A small surface of serines, threonines, cysteines and lysines offers an antibody little hydrophobic area to bury, and each polar group it covers needs a partner to replace water. That was the problem posed by this site on a heavy metal transport/detoxification protein from Cyanophyceae.

Target sequence: MTIQLTIPKLACSSCADAVTTAIKKVDAAATVKADTKTKTVSVETQASETVVKEAIASAGYPSI

Starting antibody Fv: VH: EVQLVESGAEVKKPGSSVKVSCKASGDTLRNLDISWVRQAPGQGLEWMGGIEPIYGYTNYAQKFQGRVTITADESTSTAYMELSSLRSEDTAVYYCARVNWVEFDGGRSSEIIDVWGQGTTVTVSS VL: QSALTQPASVSGSLGQSVTISCTGSSSDIGIGFYVSWYQQHPGKAPNLMIYDTNRASGVSNRFSGSKSGNTASLTISGLQAEDEADYYCSSLNFADEFVFGGGTKLTVL

The predicted pose of the binder on its target:
Amino acid sequence: MTIQLTIPKLACSSCADAVTTAIKKVDAAATVKADTKTKTVSVETQASETVVKEAIASAGYPSI
Amino acid sequence: EVQLVESGAEVKKPGSSVKVSCKASGDTLRNLDISWVRQAPGQGLEWMGGIEPIYGYTNYAQKFQGRVTITADESTSTAYMELSSLRSEDTAVYYCARVNWVEFDGGRSSEIIDVWGQGTTVTVSS
Amino acid sequence: QSALTQPASVSGSLGQSVTISCTGSSSDIGIGFYVSWYQQHPGKAPNLMIYDTNRASGVSNRFSGSKSGNTASLTISGLQAEDEADYYCSSLNFADEFVFGGGTKLTVL
């Protein structure tokens, strides 16, 4: 299942690393692709979109 | 080439508000991330906050939270910074600045401030 | 207090080299963070000189940037009278906030 998120605070590669780590805590098998230029994240996961969004927001990166 | 032009100098009384404008040319404001940075006389640069007009996203420095409002008007390519409850300590030059995405060696990236407006002097006096 | 620490002043003679330091916490300036340097002449807006190790467009190759650990350095070689200015370091931190050093006044003797 693919989840597409826009994250305005995704301003740097270190921010993208933090987002990836937060997602992997929910689903260690997830595939995460982050793009700091477009501030978008694509997630392949078995977790629900709600759970993924909440994990990212709790790490300081709310999506819109 | 992006250029930022700010509104003229202001003299304000304590307790009032000021709204500084920043007009962008060379790109649409929608495509530009704008930060506001101030400099009190003889002092250093202090980041106040910024806006991402595409997302309507704002972020404020904790020191200014509750007193600063940053907005954008895409139809005029103009960003605004409004500071309320002015005190004498708010006497400063207020800069708007463009934030740009850059890529470094190894494919790593960050945003940086790369273009500055000319500055707006705000004087707060009784 | 500024999140990044710079010396208040440095000086050098014409034709010499000087280095301005900028130090902060790992979350402001550590590995994975990039430091920019700004030059400001009196009464003027700051100008971008260096971002990480890259020179901004039109900046002399006498200016160079480096970083080791939590300390970034701006080096200016072949000092000229026009290099006399205030210099600020900055980075974008984990909180999506730009932080600045307190500034360094460079005097050319």

Binder residues are marked HC (heavy chain) or LC (light chain), and unmarked residues belong to the target. Numbering runs sequentially along each chain. All structures and outcomes were computed rather than measured, so effects on binding are at best reasonable guesses.

In the starting model, the second HC binding loop lay against Pro8 and Lys39, the third reached Ala11, Ser13 and Thr36, and the LC met Lys9 and Ser14. Each trial was compared with the reference, the best design up to that point.

## Trial 1: HC 57

The first substitution was HC tyrosine 57 to methionine, replacing a ring that rested on Pro8 and Lys9. The variant ranked lower and was set aside. Methionine kept only the Pro8 contact, suggesting that a flexible chain covered this loop less well than a broad, rigid ring.

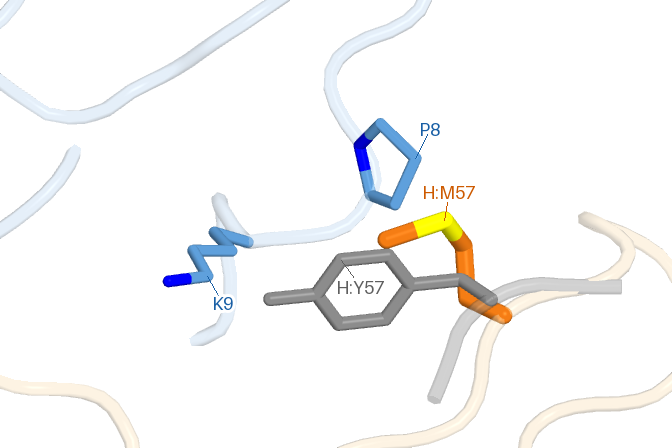
HC tyrosine 57 to methionine, with the old side chain gray, the new one orange, and target Pro8 and Lys9 blue. The close-ups each come from a single predicted structure, whose polar contacts are dashed; the text goes by what most predictions agree on, which may be fewer bonds.

## Trial 2: LC 31

Changing LC isoleucine 31 to glycine removed a side chain with no steady target contact. Predicted binding was stronger, and the variant became the reference. The glycine backbone formed a hydrogen bond to Ser14, and the backbone of LC Phe94 gained one to Tyr61. Glycine allows backbone angles that isoleucine resists, which may have let the loop settle against the target.

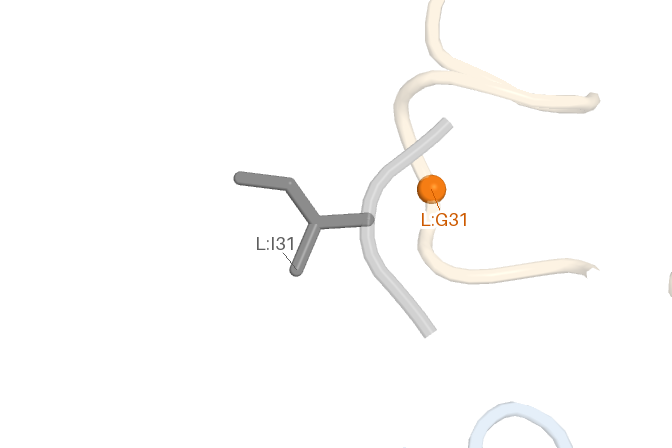
LC isoleucine 31 to glycine, with the old binder laid onto the new pose and no target residue near enough to draw.

## Trial 3: LC 92

Next came LC leucine 92 to lysine, where the leucine lay against Ala11. The design ranked far lower and was dropped. The complex could no longer be modelled with confidence, so the new contacts were unknown. Burying a charge beside alanine's methyl group would plausibly be costly.

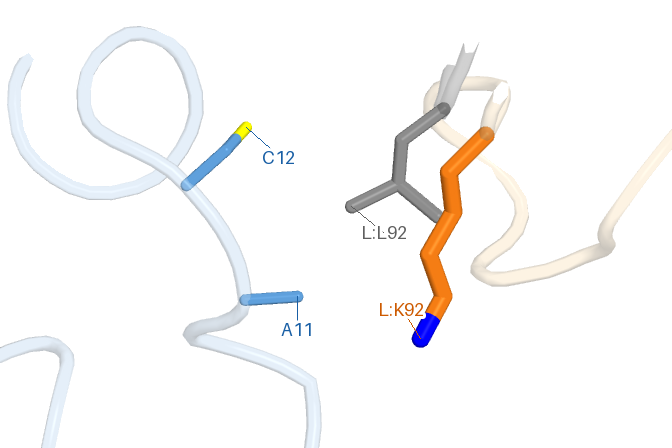
LC leucine 92 to lysine, with target Ala11 and Cys12.

## Trial 4: LC 95

The substitution of LC alanine 95 to tyrosine enlarged a residue that only grazed Lys9. Predicted binding was much weaker, so alanine stayed. Tyrosine made no better contact with Lys9, while neighbouring LC Phe94 lost its packing against Ser14. The added bulk may have disturbed the loop without supplying anything in return.

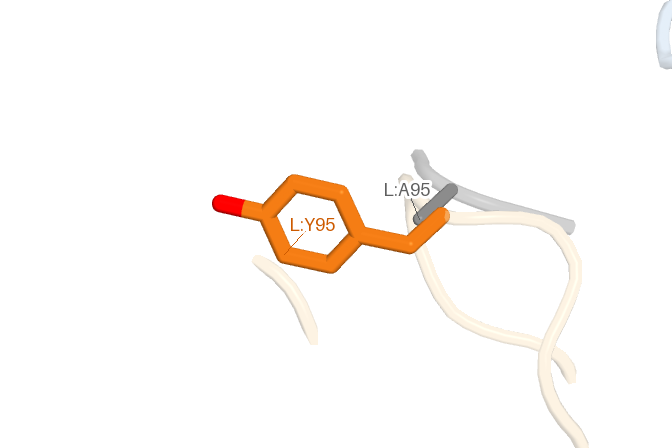
LC alanine 95 to tyrosine, with no target residue within drawing distance.

## Trial 5: HC 52

This trial changed HC glutamate 52 to isoleucine, replacing an acid that formed a salt bridge with Lys39. It ranked higher and was carried forward. Isoleucine packed against both Pro8 and Lys39. A lysine has a long hydrocarbon stem, and with HC Glu111 still pairing with the charge, covering that stem and the proline was probably worth more than another acid.

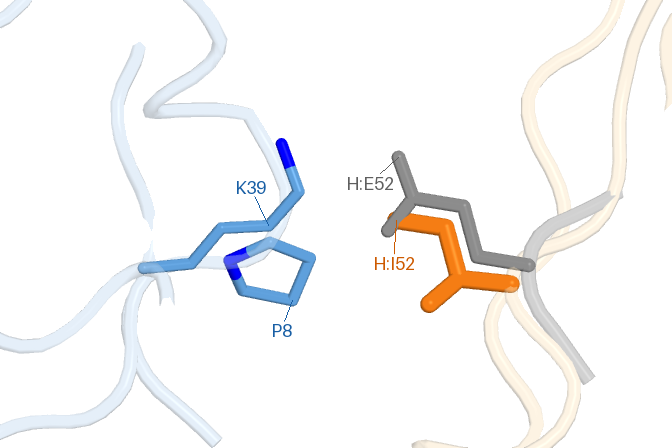
HC glutamate 52 to isoleucine beside target Pro8 and Lys39.

## Trial 6: HC 57

The ring lying on Pro8 and Lys9 was replaced again, by changing HC tyrosine 57 to proline. This variant ranked far below the reference and was not kept. No reliable arrangement of the complex emerged. Proline both removes the aromatic surface and constrains the backbone, so it may have distorted the loop.

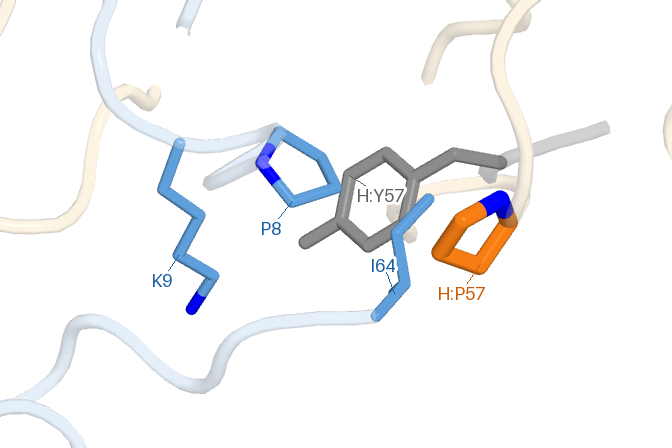
HC tyrosine 57 to proline, laid onto the earlier design's pose, with target Pro8, Lys9 and Ile64.

## Trial 7: HC 108 and LC 33

Two substitutions came together: HC arginine 108 to aspartate and LC phenylalanine 33 to tyrosine. The arginine had touched Ser13 and formed a salt bridge with Asp17, while the phenylalanine had covered Cys12, Ser14 and Cys15. Predicted binding was weaker, and neither was retained.

Aspartate still touched Ser13 but lost the bridge, tyrosine made no steady contact, and LC Phe94 came off Ala18. Repulsion from Asp17, a poorly accommodated hydroxyl near the cysteines, or both could have been responsible.

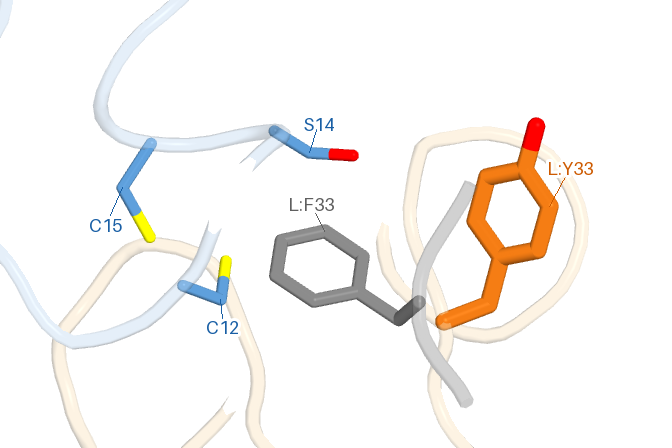
LC phenylalanine 33 to tyrosine, with target Cys12, Ser14 and Cys15.

## Trial 8: HC 109

Changing HC serine 109 to aspartate altered a residue that hydrogen-bonded to Ser13 through its backbone and to Ser13 and Thr36 through its side chain. The ranking was about the same, and serine stayed. Aspartate preserved those bonds, added one to the Ser13 backbone and packed against Thr36, while LC Phe94 lost contact with Ala18. The cost of stripping water from a charge may have offset the gains.

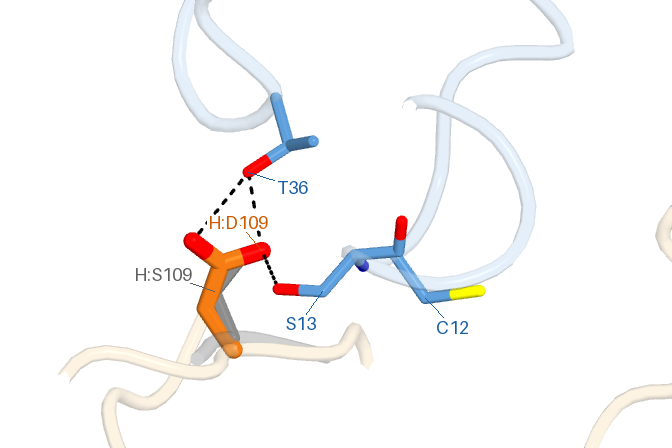
HC serine 109 to aspartate among target Cys12, Ser13 and Thr36.

## Trial 9: HC 111 and LC 96

This trial combined HC glutamate 111 to aspartate with LC aspartate 96 to glycine. The glutamate had held Ala11 by packing and a backbone hydrogen bond, and Lys39 by a salt bridge. LC Asp96 had leaned on Lys9. The pair ranked higher, and both entered the reference.

HC Asp111 kept all the glutamate's interactions, while LC Gly96 had no steady contact. Packing was also lost between HC Tyr55 and Lys39, HC Tyr57 and Lys9, and LC Phe94 and Ala18. The contacts did not explain the gain, and neither substitution could be credited alone.

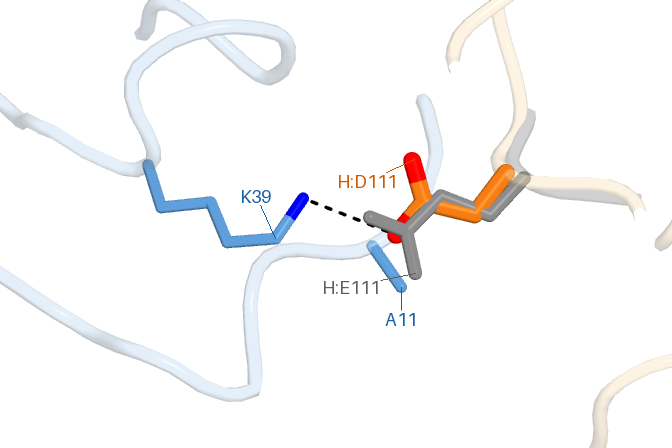
HC glutamate 111 to aspartate, with target Ala11 and Lys39.

## Trial 10: HC 59

The substitution of HC asparagine 59 to glutamine lengthened an amide that just brushed Lys9. Predicted binding was essentially unchanged, and the reference stood. Glutamine's contact was equally marginal, as might be expected at the rim of an interface.

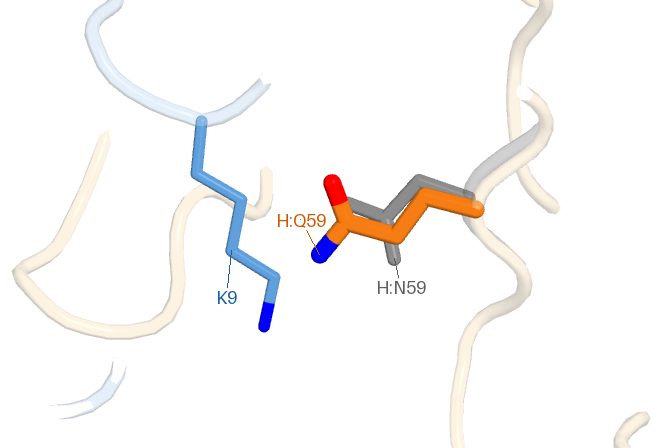
HC asparagine 59 to glutamine near target Lys9.

## Trial 11: HC 52 and HC 108

Here HC isoleucine 52 to tryptophan accompanied HC arginine 108 to tyrosine. The isoleucine had packed against Pro8 and Lys39, and the arginine had engaged Ser13 and Asp17. The result ranked far lower and was discarded.

Tryptophan scarcely reached Lys39. Tyrosine lost the Asp17 bridge but lay across Cys12, Ser13 and Ser14, hydrogen-bonding to the last, while LC Phe33 left Cys12, Ser14 and Cys15. HC Tyr55 and HC Tyr57 regained their lysine contacts, and HC Ser110 met Cys12. Tryptophan may have been too large, or tyrosine may have displaced LC Phe33, but the effects could not be separated.

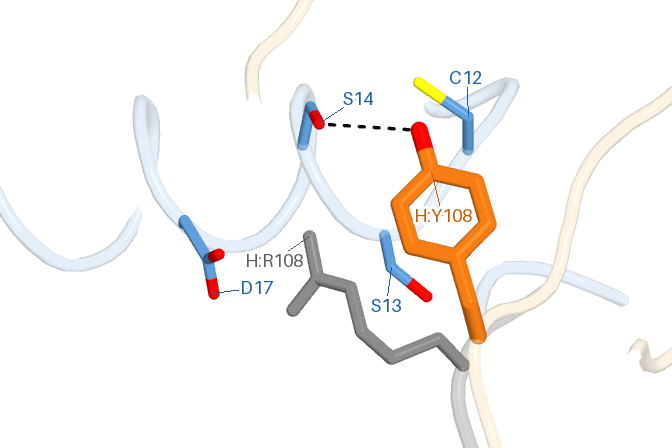
HC arginine 108 to tyrosine, with target Cys12, Ser13, Ser14 and Asp17.

## Trial 12: HC 107

Changing HC glycine 107 to leucine added a side chain where the binder only skimmed Ser13. The variant ranked about level with the reference, which was kept. Leucine also made little contact with Ser13, so its bulk probably pointed away from the target.

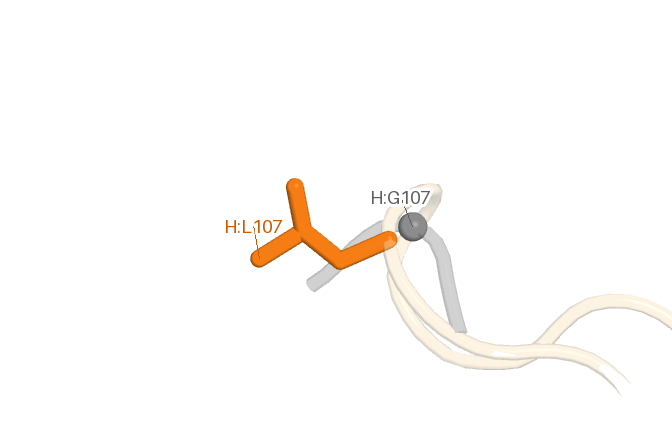
HC glycine 107 to leucine, with no target residue close enough to show.

## Trial 13: HC 57 and HC 101

This trial paired HC tyrosine 57 to methionine with HC tryptophan 101 to tyrosine. HC Tyr57 had rested on Pro8, while the tryptophan had covered Thr36 and Lys37 and hydrogen-bonded to Thr36. Predicted binding was far weaker, so both original residues stayed.

Methionine touched Pro8 and Ile64, and HC Tyr101 kept the packing but lost the hydrogen bond. Methionine alone had ranked lower in trial 1. The larger drop here suggested an added cost from losing tryptophan, although the reference had since changed.

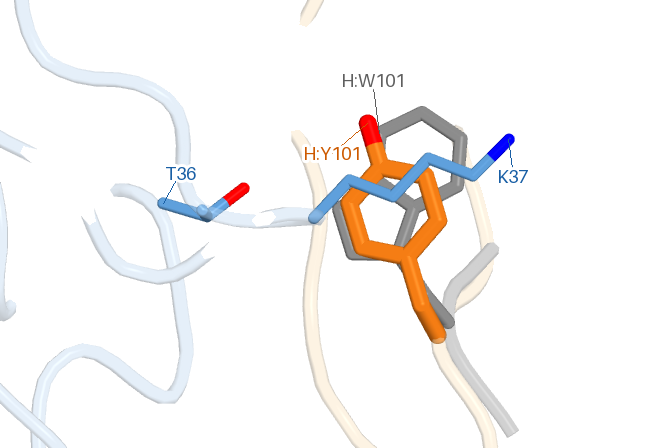
HC tryptophan 101 to tyrosine beside target Thr36 and Lys37.

## Trial 14: HC 108 and HC 109

Adjacent residues changed together, HC arginine 108 to tyrosine and HC serine 109 to glycine. Both had contacted Ser13, with the arginine also bridging to Asp17 and the serine bonding to Thr36. The design ranked much lower and went no further.

Packing and backbone bonds to Ser13 survived, but the salt bridge and the serine's side-chain bonds disappeared. New contacts of HC Ser110 with Cys12 and LC Phe94 with Ala18 apparently could not compensate for those losses.

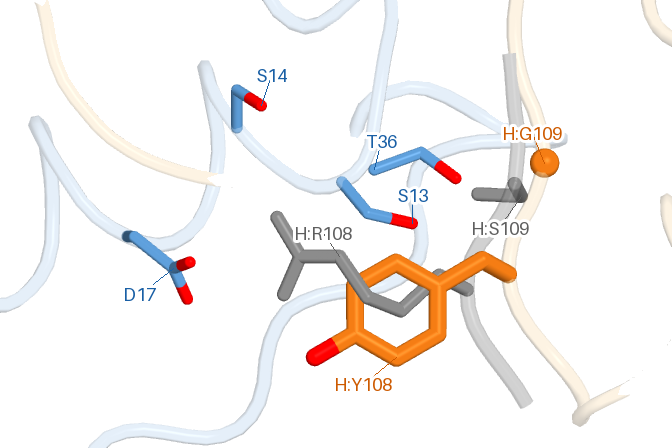
HC serine 109 to glycine and HC arginine 108 to tyrosine, with target Ser13, Ser14, Asp17 and Thr36.

## Trial 15: HC 109 and LC 94

The substitutions were HC serine 109 to threonine and LC phenylalanine 94 to tyrosine. The serine had bonded to Ser13 and Thr36, and the phenylalanine had lightly touched Ser14 and Tyr61. Predicted binding hardly moved, and neither was adopted.

Threonine preserved the serine's bonds, consistent with their shared hydroxyl. Tyrosine packed against Ser14 and Ala18 and bonded through its backbone to Tyr61, while HC Arg108 gained a hydrogen bond to Ser14. Why these additions brought no gain was unclear.

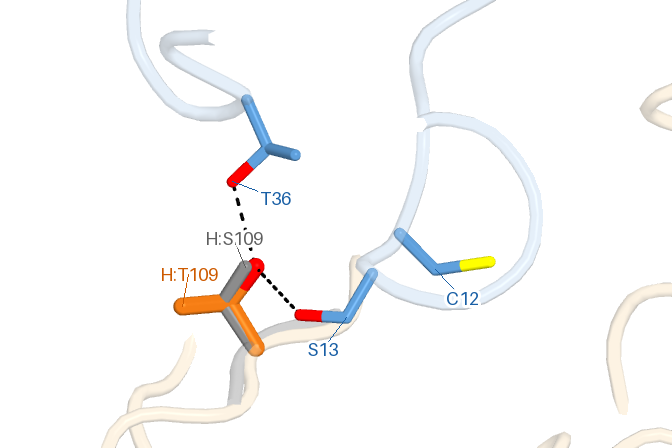
HC serine 109 to threonine, with target Cys12, Ser13 and Thr36.

## Trial 16: HC 33

Changing HC aspartate 33 to serine removed an acid that had bridged to Lys39 at the start but now hardly reached it. The ranking stayed about the same, as did the choice of reference. Serine made no steady contact. With HC Asp111 pairing with Lys39, this acid was probably dispensable.

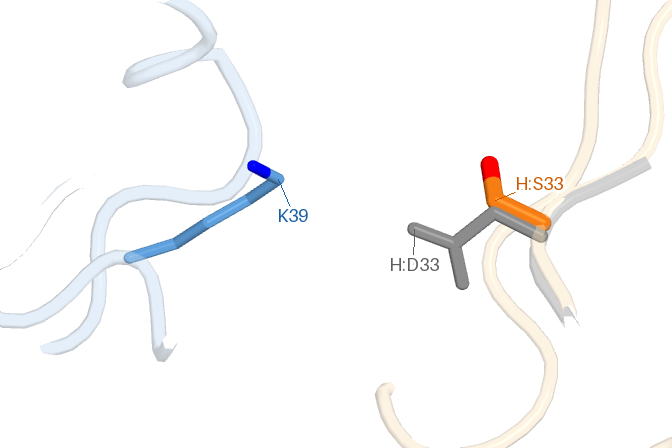
HC aspartate 33 to serine near target Lys39.

## The overall best design

The design from trial 9 finished on top and ranked far higher than the start, with a confidently predicted interface. It carried LC isoleucine 31 to glycine, HC glutamate 52 to isoleucine, HC glutamate 111 to aspartate and LC aspartate 96 to glycine.

Final sequences: VH: EVQLVESGAEVKKPGSSVKVSCKASGDTLRNLDISWVRQAPGQGLEWMGGIIPIYGYTNYAQKFQGRVTITADESTSTAYMELSSLRSEDTAVYYCARVNWVEFDGGRSSDIIDVWGQGTTVTVSS VL: QSALTQPASVSGSLGQSVTISCTGSSSDIGGGFYVSWYQQHPGKAPNLMIYDTNRASGVSNRFSGSKSGNTASLTISGLQAEDEADYYCSSLNFAGEFVFGGGTKLTVL

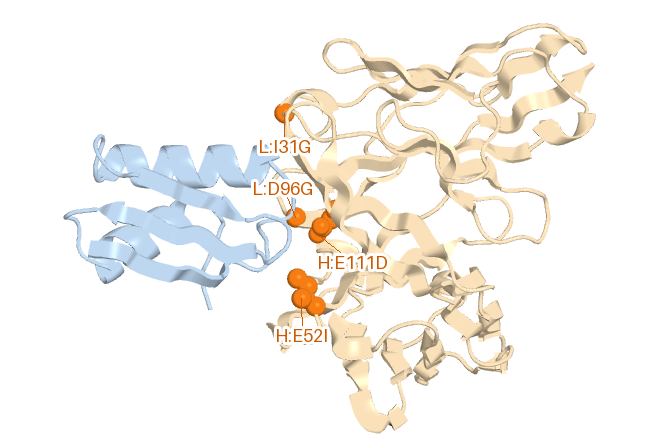
The final complex, with the target pale blue, the binder pale orange and side chains that differ from the start as orange spheres.

## What this target wants

Around Pro8 and Lys39, the predictions favored a medium-sized hydrophobic residue at HC 52, tyrosine at HC 57 and an acid at HC 111. HC Tyr55, never varied, covered Thr6 and Ile64. Near Ala11 and the helix after it, they favored leucine at LC 92, glycine at LC 31 and a small hydrogen-bonding side chain at HC 109. Arginine at HC 108 facing Asp17, phenylalanine at LC 33 over the cysteines and tryptophan at HC 101 on Thr36 and Lys37 also appeared preferred, though only paired substitutions tested them.

Predicted binding argued against proline or methionine at HC 57, lysine at LC 92 and a bulky ring at LC 95, and possibly at HC 52. The marginal positions HC 33, HC 59 and HC 107 tolerated the changes tried. Overall, the predictions favored side chains matched in size and polarity to their patch of the target, and extra contacts alone were a poor guide to rank.